# Fitting a helical minibinder to a greasy face of a DUF1772 protein

How does a small, charge-rich protein grip a surface that offers few polar partners? The site on this target, a DUF1772 domain-containing protein from Hyphomicrobiales, consists mostly of helices lined with leucine, valine, methionine and alanine, with arginines toward one end. A binder has to cover that nonpolar surface while keeping its own three helices packed together. All structures and binding outcomes here were computed, not measured.

Target sequence: MPPDLIRRLRLCAEISTARACGFSGLATLCLMVGLSSSVATTLKAGGYSALLVACVLLMMAQRARSRPFKRTEIWLMLDDSERPPEALAQQLLGEVRRATFLRFAAYHALAAAVMLASAFLATASRF

Starting binder: ENEEDLKKQFKKFLDLLFSVLFNALDGGDPEAVDKSVDDLFDFLEDNPNVSDEGKELARRFKEAR

A model of the two together, with the target as the first chain:
């Protein structure tokens, strides 16, 4: 397995996933800016939103190995010369997508934990 | 303000967010992605519970697309 192919597949998956998370992140930022009247409410909104993103990414990671490889964005991003043999494509694209989705899910789960813990502390500090 | 209304608005936000994520991650029909993104940011721009700063940010993102 050439290392350039694996690195290209990982890059494509990261770009695709980052675009999706970028849309959600910008929307969440707009909401948090718009709800800035209460620190606790703002942090809850951000935290629950990040938790949703993490949950969706976990769901997609569970589905990544069974998703037909020709329907993935990664397959469409590859030139004909970059595409792995079809016998291997299902396994390779599924594994790369799963690993990427799990990694981004961990990022969002951490962000959610930080924001929700901060929201709890903000509520508790009012005593 | 009405706490139940705020919860309904946030639930709507989460539904729209889910649609964007599902469409973009599931191998994304570009029209479905564009529509769901537009719906999400229209919701933010039109929401009375979102401050003018949040609405302006949403409007700027919509124009940048």

Each design was made from the running best and compared with it. Changes always refer to the binder.

## Phe41Ser

Phe41, in helix 2, rested against target Leu26 and Ala27. Replacing it with serine was predicted to destabilize the complex. Serine made no lasting contact, and binder Leu57 lost target Leu29. A small polar side chain probably left bare the surface that the ring had covered.

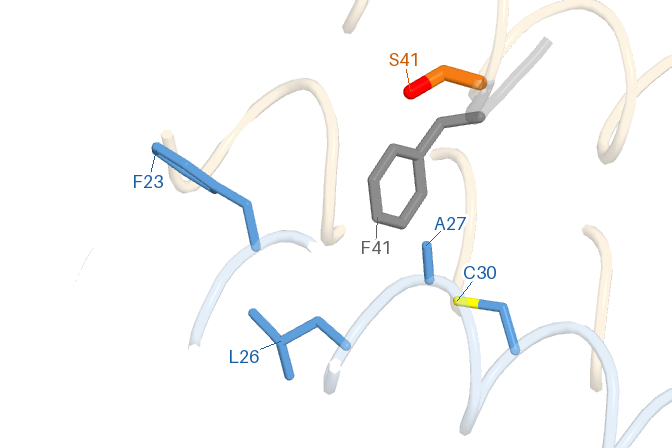
Phe41Ser near target Phe23, Leu26, Ala27 and Cys30, with the old side chain gray, the new one orange and the target's residues blue. Only one of the repeated predictions is pictured each time, with dashes for its possible hydrogen bonds; the text follows the consensus of the predictions, so the two can differ.

## Ala24Tyr

Ala24, in helix 1, touched target Ala20. With tyrosine here, computed binding went down. The ring reached target Arg19 and Phe23 as well as Ala20, but binder Val20 and Phe61 both lost Phe23. Despite new contacts elsewhere, it seems to have crowded out existing packing.

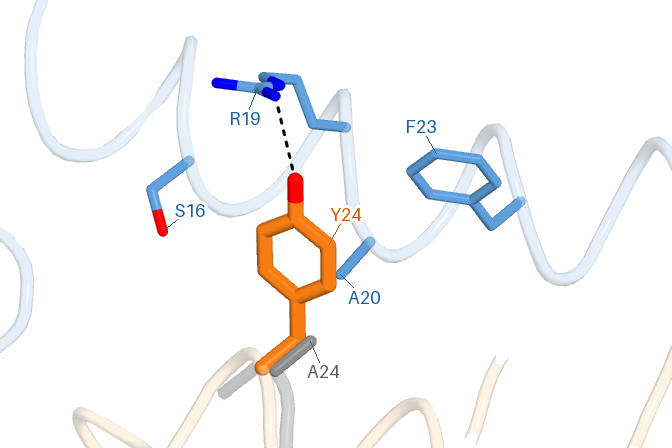
Ala24Tyr beside target Ser16, Arg19, Ala20 and Phe23.

## Leu44Met/Gly54Asn

Leu44, in helix 2, lay on target Ala27 and Leu31, while Gly54, in helix 3, grazed target Cys30, Val33 and Gly34. The pair gave a large predicted loss. Methionine traded Ala27 for Cys30, asparagine only brushed Gly34, and binder Ser51 lost its backbone hydrogen bond to Gly34. Asparagine may have wedged the backbones apart, though this design could not separate the two changes.

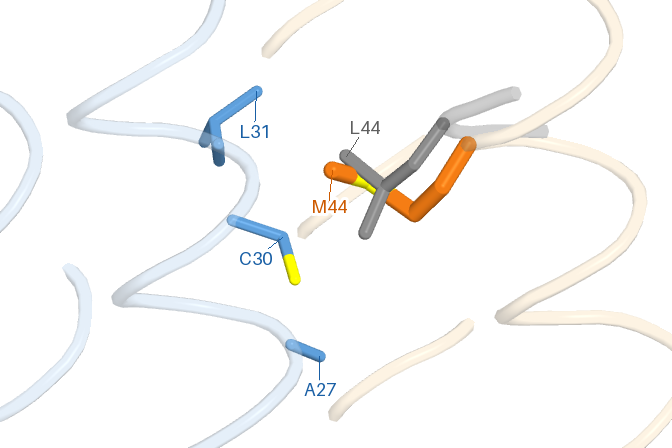
Leu44Met with target Ala27, Cys30 and Leu31.

## Glu1His/Arg65Leu

Neither terminal residue, Glu1 or Arg65, had a steady hold on the target. Changing both was predicted to boost binding, and this design became the running best. His1 stayed free, while Leu65 settled on target Phe23. Binder Phe61 left Phe23 and picked up target Leu29 and Cys30, and binder Leu57 added target Val33. Extra nonpolar cover is a plausible explanation, but neither change was tested alone.

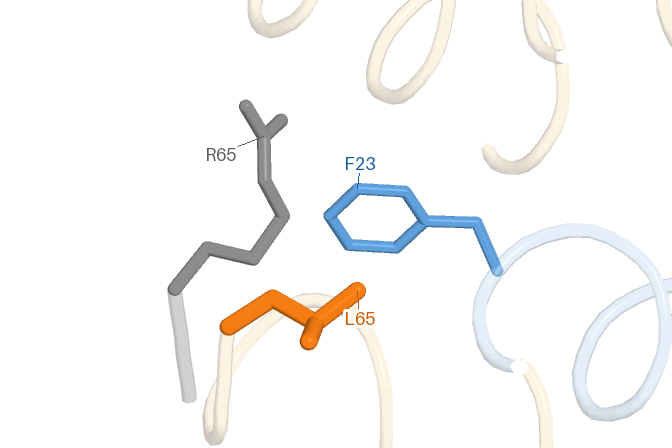
Arg65Leu next to target Phe23.

## Leu21Tyr

Leu21, in helix 1, sat against target Ser24, Val53 and Val56. The tyrosine version was less likely to bind, by the model. It kept those partners, added target Ala20, Cys21 and Leu57, and hydrogen-bonded to Ser24. However, binder Ala24 lost target Ala20 and binder Leu25 lost target Leu57, suggesting that the ring gained its contacts at its neighbors' expense.

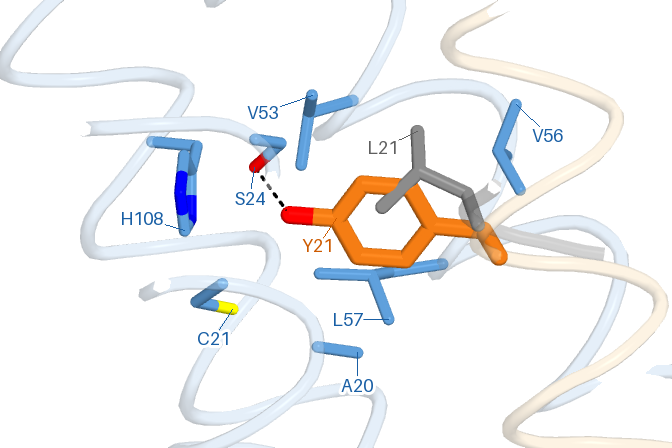
Leu21Tyr among target Ala20, Cys21, Ser24, Val53, Val56, Leu57 and His108.

## Gly54Leu

Gly54, which skimmed target Cys30, Val33 and Gly34, was changed on its own to leucine. Computed binding fell sharply. Leucine packed against Cys30 and Val33, but binder Ser51 lost both its hydrogen bond and its packing with Gly34, and binder Phe41 lost target Leu26. Glycine probably allowed a close approach that a bulky side chain prevented.

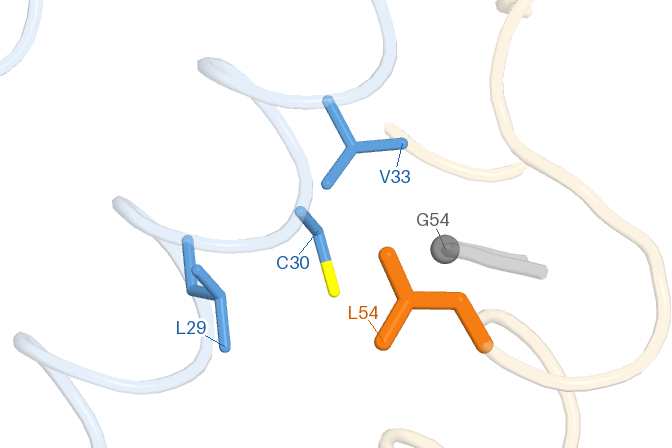
Gly54Leu by target Leu29, Cys30 and Val33, with the old binder laid onto the new pose.

## Leu57Ile/Phe61Trp

In helix 3, Leu57 covered target Leu29, Cys30 and Val33, and Phe61 covered target Leu26, Leu29 and Cys30. Together the changes were predicted to diminish binding greatly. Isoleucine lost Leu29, and tryptophan kept only Leu26. Both remained hydrophobic, so the trouble was probably shape, in one or both.

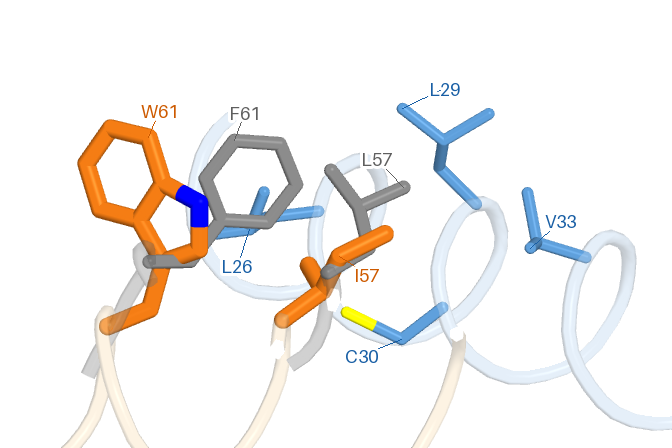
Leu57Ile/Phe61Trp facing target Leu26, Leu29, Cys30 and Val33.

## Phe41Tyr

This change added a hydroxyl to the ring lying on target Leu26 and Ala27. The result was a predicted loss. Tyrosine kept both contacts and hydrogen-bonded to the backbone of target Phe23 and Ala27. Helical backbone groups usually have partners already, so these bonds may not have repaid the cost of taking the hydroxyl out of water. Like serine, tyrosine suited this spot less well than a wholly nonpolar ring.

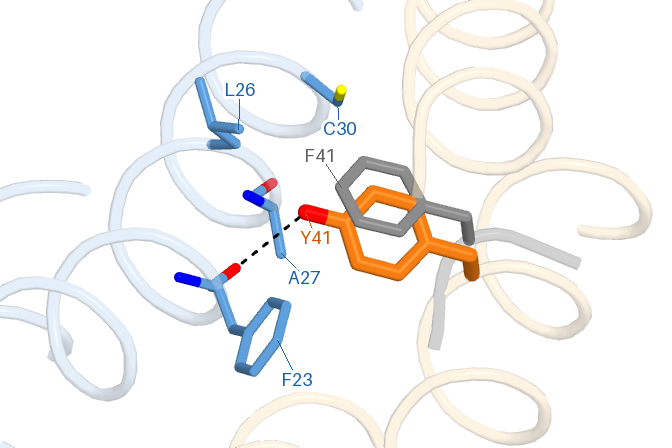
Phe41Tyr against target Phe23, Leu26, Ala27 and Cys30.

## Leu14Ile/Leu25Gln

In helix 1, Leu14 touched target Ser49 and Leu52. Leu25 nestled among target Thr17, Ala20, Leu57, Met60 and Phe101, with a backbone hydrogen bond to Arg97. The double change was predicted to destabilize the complex severely. Isoleucine kept the old partners, whereas glutamine held only Met60 and Phe101 and lost the hydrogen bond. An amide in a greasy pocket is the likelier culprit, though it was not tested separately.

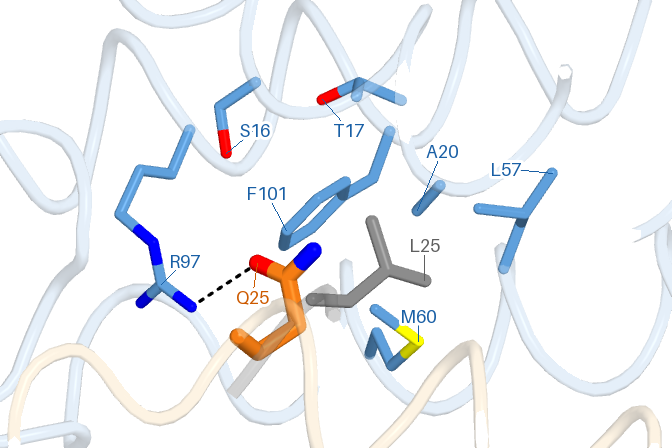
Leu25Gln with target Ser16, Thr17, Ala20, Leu57, Met60, Arg97 and Phe101.

## Leu17Tyr/Glu53Phe

Leu17, in helix 1, fitted between target Ser24, Ser49 and Leu52, and Glu53, in helix 3, just reached target Val33. With aromatics at both positions, the design was far less likely to bind, by the model. It could not be placed reliably on the target, so there were no contacts to interpret. Tyrosine may have overfilled the leucine's space, but either change could have been responsible.

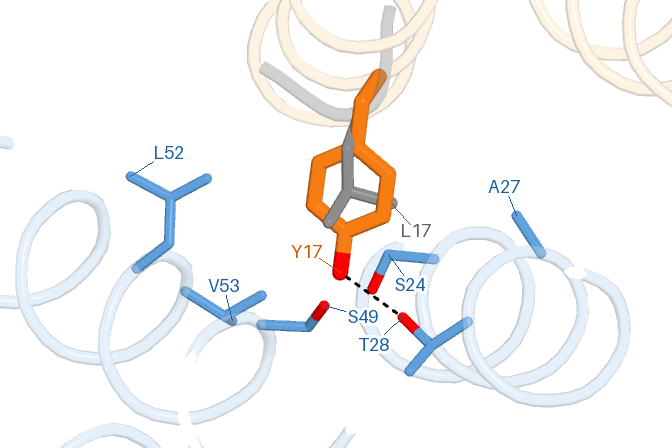
Leu17Tyr near target Ser24, Ala27, Thr28, Ser49, Leu52 and Val53.

## Glu45Ile

Glu45, in helix 2, had no regular partner on the target. With isoleucine, computed binding went up, and the change joined the running best. Isoleucine made no steady contact either, so the interface contacts do not explain the gain.

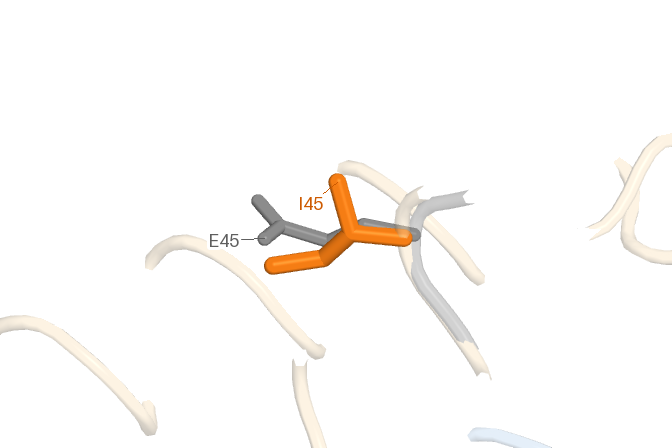
Glu45Ile, with no target residue close enough to draw.

## Ser19Pro

Ser19, in helix 1, also made no lasting contact with the target. Proline left predicted binding about level and was not kept. It formed no contact of its own. Since proline usually strains a helix, this neutral prediction is weak evidence that the fold would tolerate it.

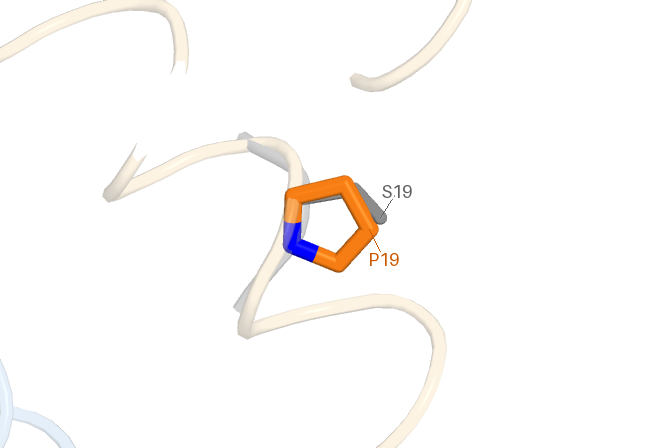
Ser19Pro, with no target residue within drawing range.

## Phe10Ile/Leu14Tyr

Early in helix 1, Phe10 leaned on target Leu31, Ala45 and Tyr48, and Leu14 on target Ser49 and Leu52. Changing both was predicted to diminish binding. Ile10 gave up the ring's contacts and merely grazed target Leu35. Tyr14 kept the leucine's partners, added Tyr48 and hydrogen-bonded to the Ala45 backbone. Perhaps that failed to make up for the missing phenylalanine, though the effects were not isolated.

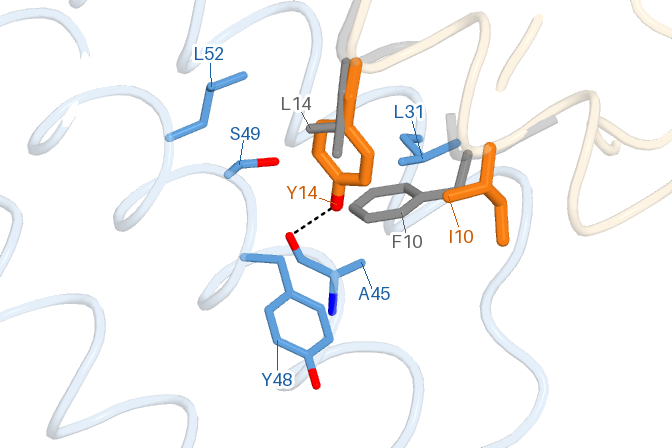
Phe10Ile/Leu14Tyr alongside target Leu31, Ala45, Tyr48, Ser49 and Leu52.

## Phe61Ile/Leu65Tyr

Phe61 spanned target Leu26, Leu29 and Cys30, and the terminal Leu65 touched target Phe23. This pair brought a steep predicted loss. Isoleucine retained only Leu26, as tryptophan had earlier. Tyrosine stayed on Phe23, but binder Val20 lost it. Phenylalanine's shape may matter at position 61, although both of its replacements came with a second change.

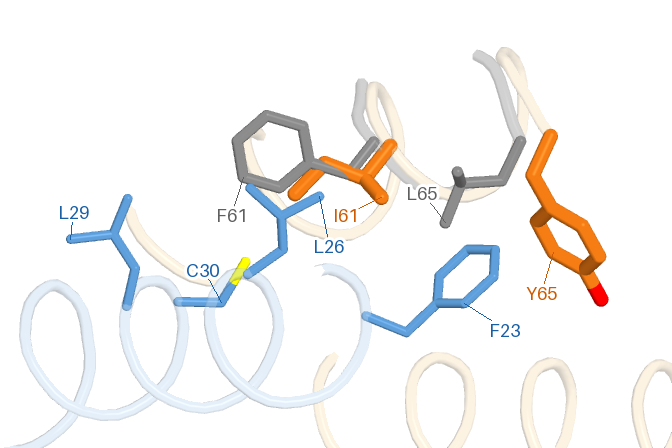
Phe61Ile/Leu65Tyr with target Phe23, Leu26, Leu29 and Cys30.

## Gly54Met

Methionine, flexible and unbranched, replaced the glycine lying close to target Cys30, Val33 and Gly34. It was predicted to destabilize the complex strongly. It touched Val33 and Gly34, but binder Ser51, Phe41 and Leu57 lost their packing on target Gly34, Leu26 and Leu29, respectively. Every side chain tried here disturbed Ser51, which points to a lack of room regardless of polarity.

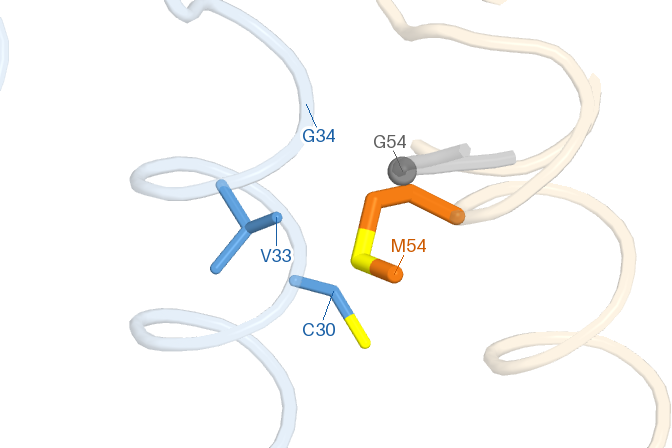
Gly54Met opposite target Cys30, Val33 and Gly34.

## Leu57Ile

Binder Leu57, resting on target Leu29, Cys30 and Val33, was now changed alone. Computed binding dropped a long way. Isoleucine lost Leu29, and so did binder Phe61. It has the same atoms as leucine but branches nearer the backbone, which probably spoiled the fit. This change could therefore account for much of the earlier predicted loss with Leu57Ile/Phe61Trp.

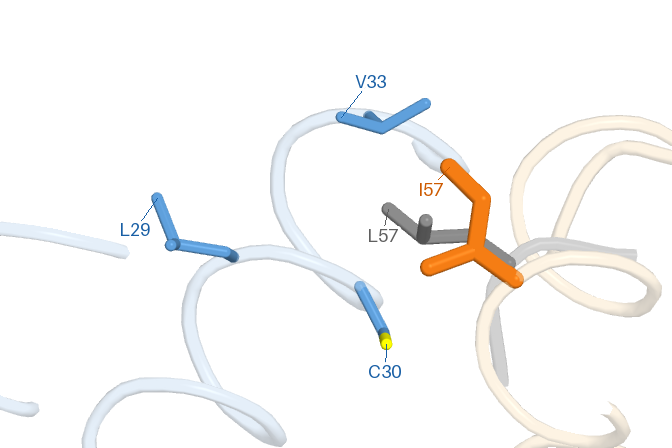
Leu57Ile beside target Leu29, Cys30 and Val33.

## Asn49Val

Asn49, in the loop between helices 2 and 3, lightly touched target Gly34 and Leu35. Valine was predicted to stabilize the complex and was carried forward. Its contacts were just as faint, while the distant binder Gly27 gained a backbone hydrogen bond to target Arg67. A nonpolar side chain may suit this edge better, but the contacts offer no clear explanation.

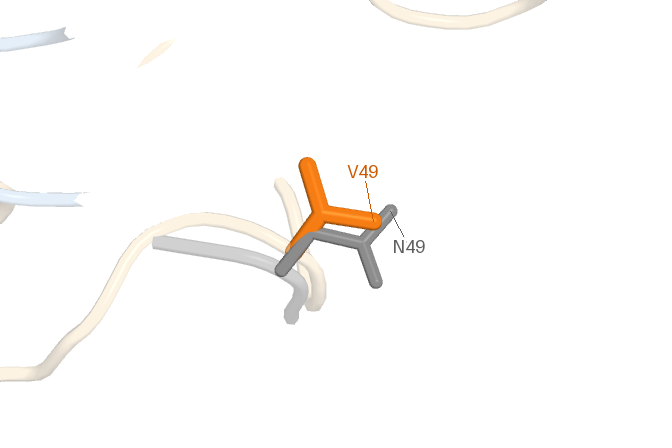
Asn49Val, with no target residue near enough to be drawn.

## Val33Phe

Binder Val33, in helix 2, brushed target Arg19 and Phe23. Phenylalanine made the design less likely to bind, by the model. The ring packed on both residues, but binder Val20 lost Phe23, Leu21 lost target Ser24, and Gly27 lost its bond to target Arg67. As with Ala24Tyr, added bulk near Phe23 apparently displaced existing packing.

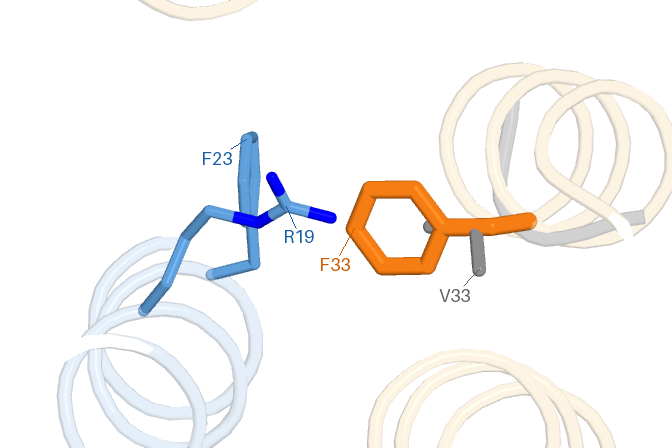
Val33Phe against target Arg19 and Phe23.

## What this target wants from a binder

The best design carried Glu1His/Glu45Ile/Asn49Val/Arg65Leu. It showed a large predicted gain over the start, and its interface was modelled with confidence.

Final binder: HNEEDLKKQFKKFLDLLFSVLFNALDGGDPEAVDKSVDDLFDFLIDNPVVSDEGKELARRFKEAL

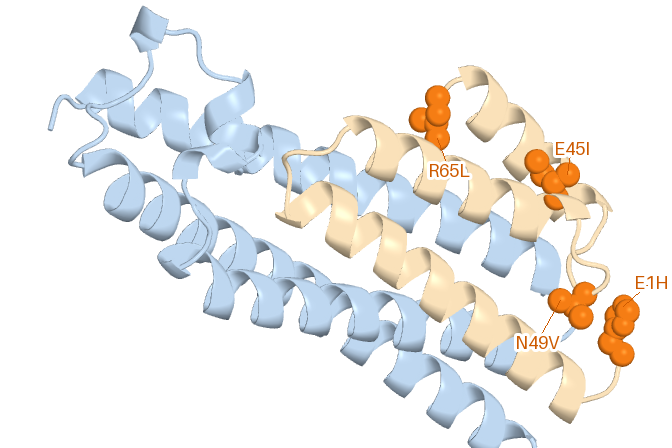
The final complex, with the target pale blue, the binder pale orange and the side chains that differ from the start as orange spheres.

The predictions favor a closely fitted nonpolar face. On binder helix 1, that means Phe10 and leucines at 14, 17, 21 and 25, with Leu25 in the pocket by target Met60 and Phe101. Of those, only Leu21 was tested alone. Binder Asp26 formed salt bridges with target Arg63 and Arg67 but was never varied. Along the target helix running from Phe23 to Gly34, the model prefers the binder's Phe41 for its nonpolar ring, Leu57 for its particular branching and, less certainly, Phe61. It strongly prefers glycine at binder position 54, probably so that Ser51 can sit against target Gly34.

The predicted gains came from the margins, with nonpolar residues at binder positions 45, 49 and 65, the last introduced together with His1. Only Leu65 added clear packing of its own. The predictions argue against large rings at binder positions 21, 24 and 33, polar groups at 41 and probably 25, and isoleucine at 57. Extra contacts often accompanied a predicted loss, so each change is best judged by what its neighbors give up as well as by what it touches.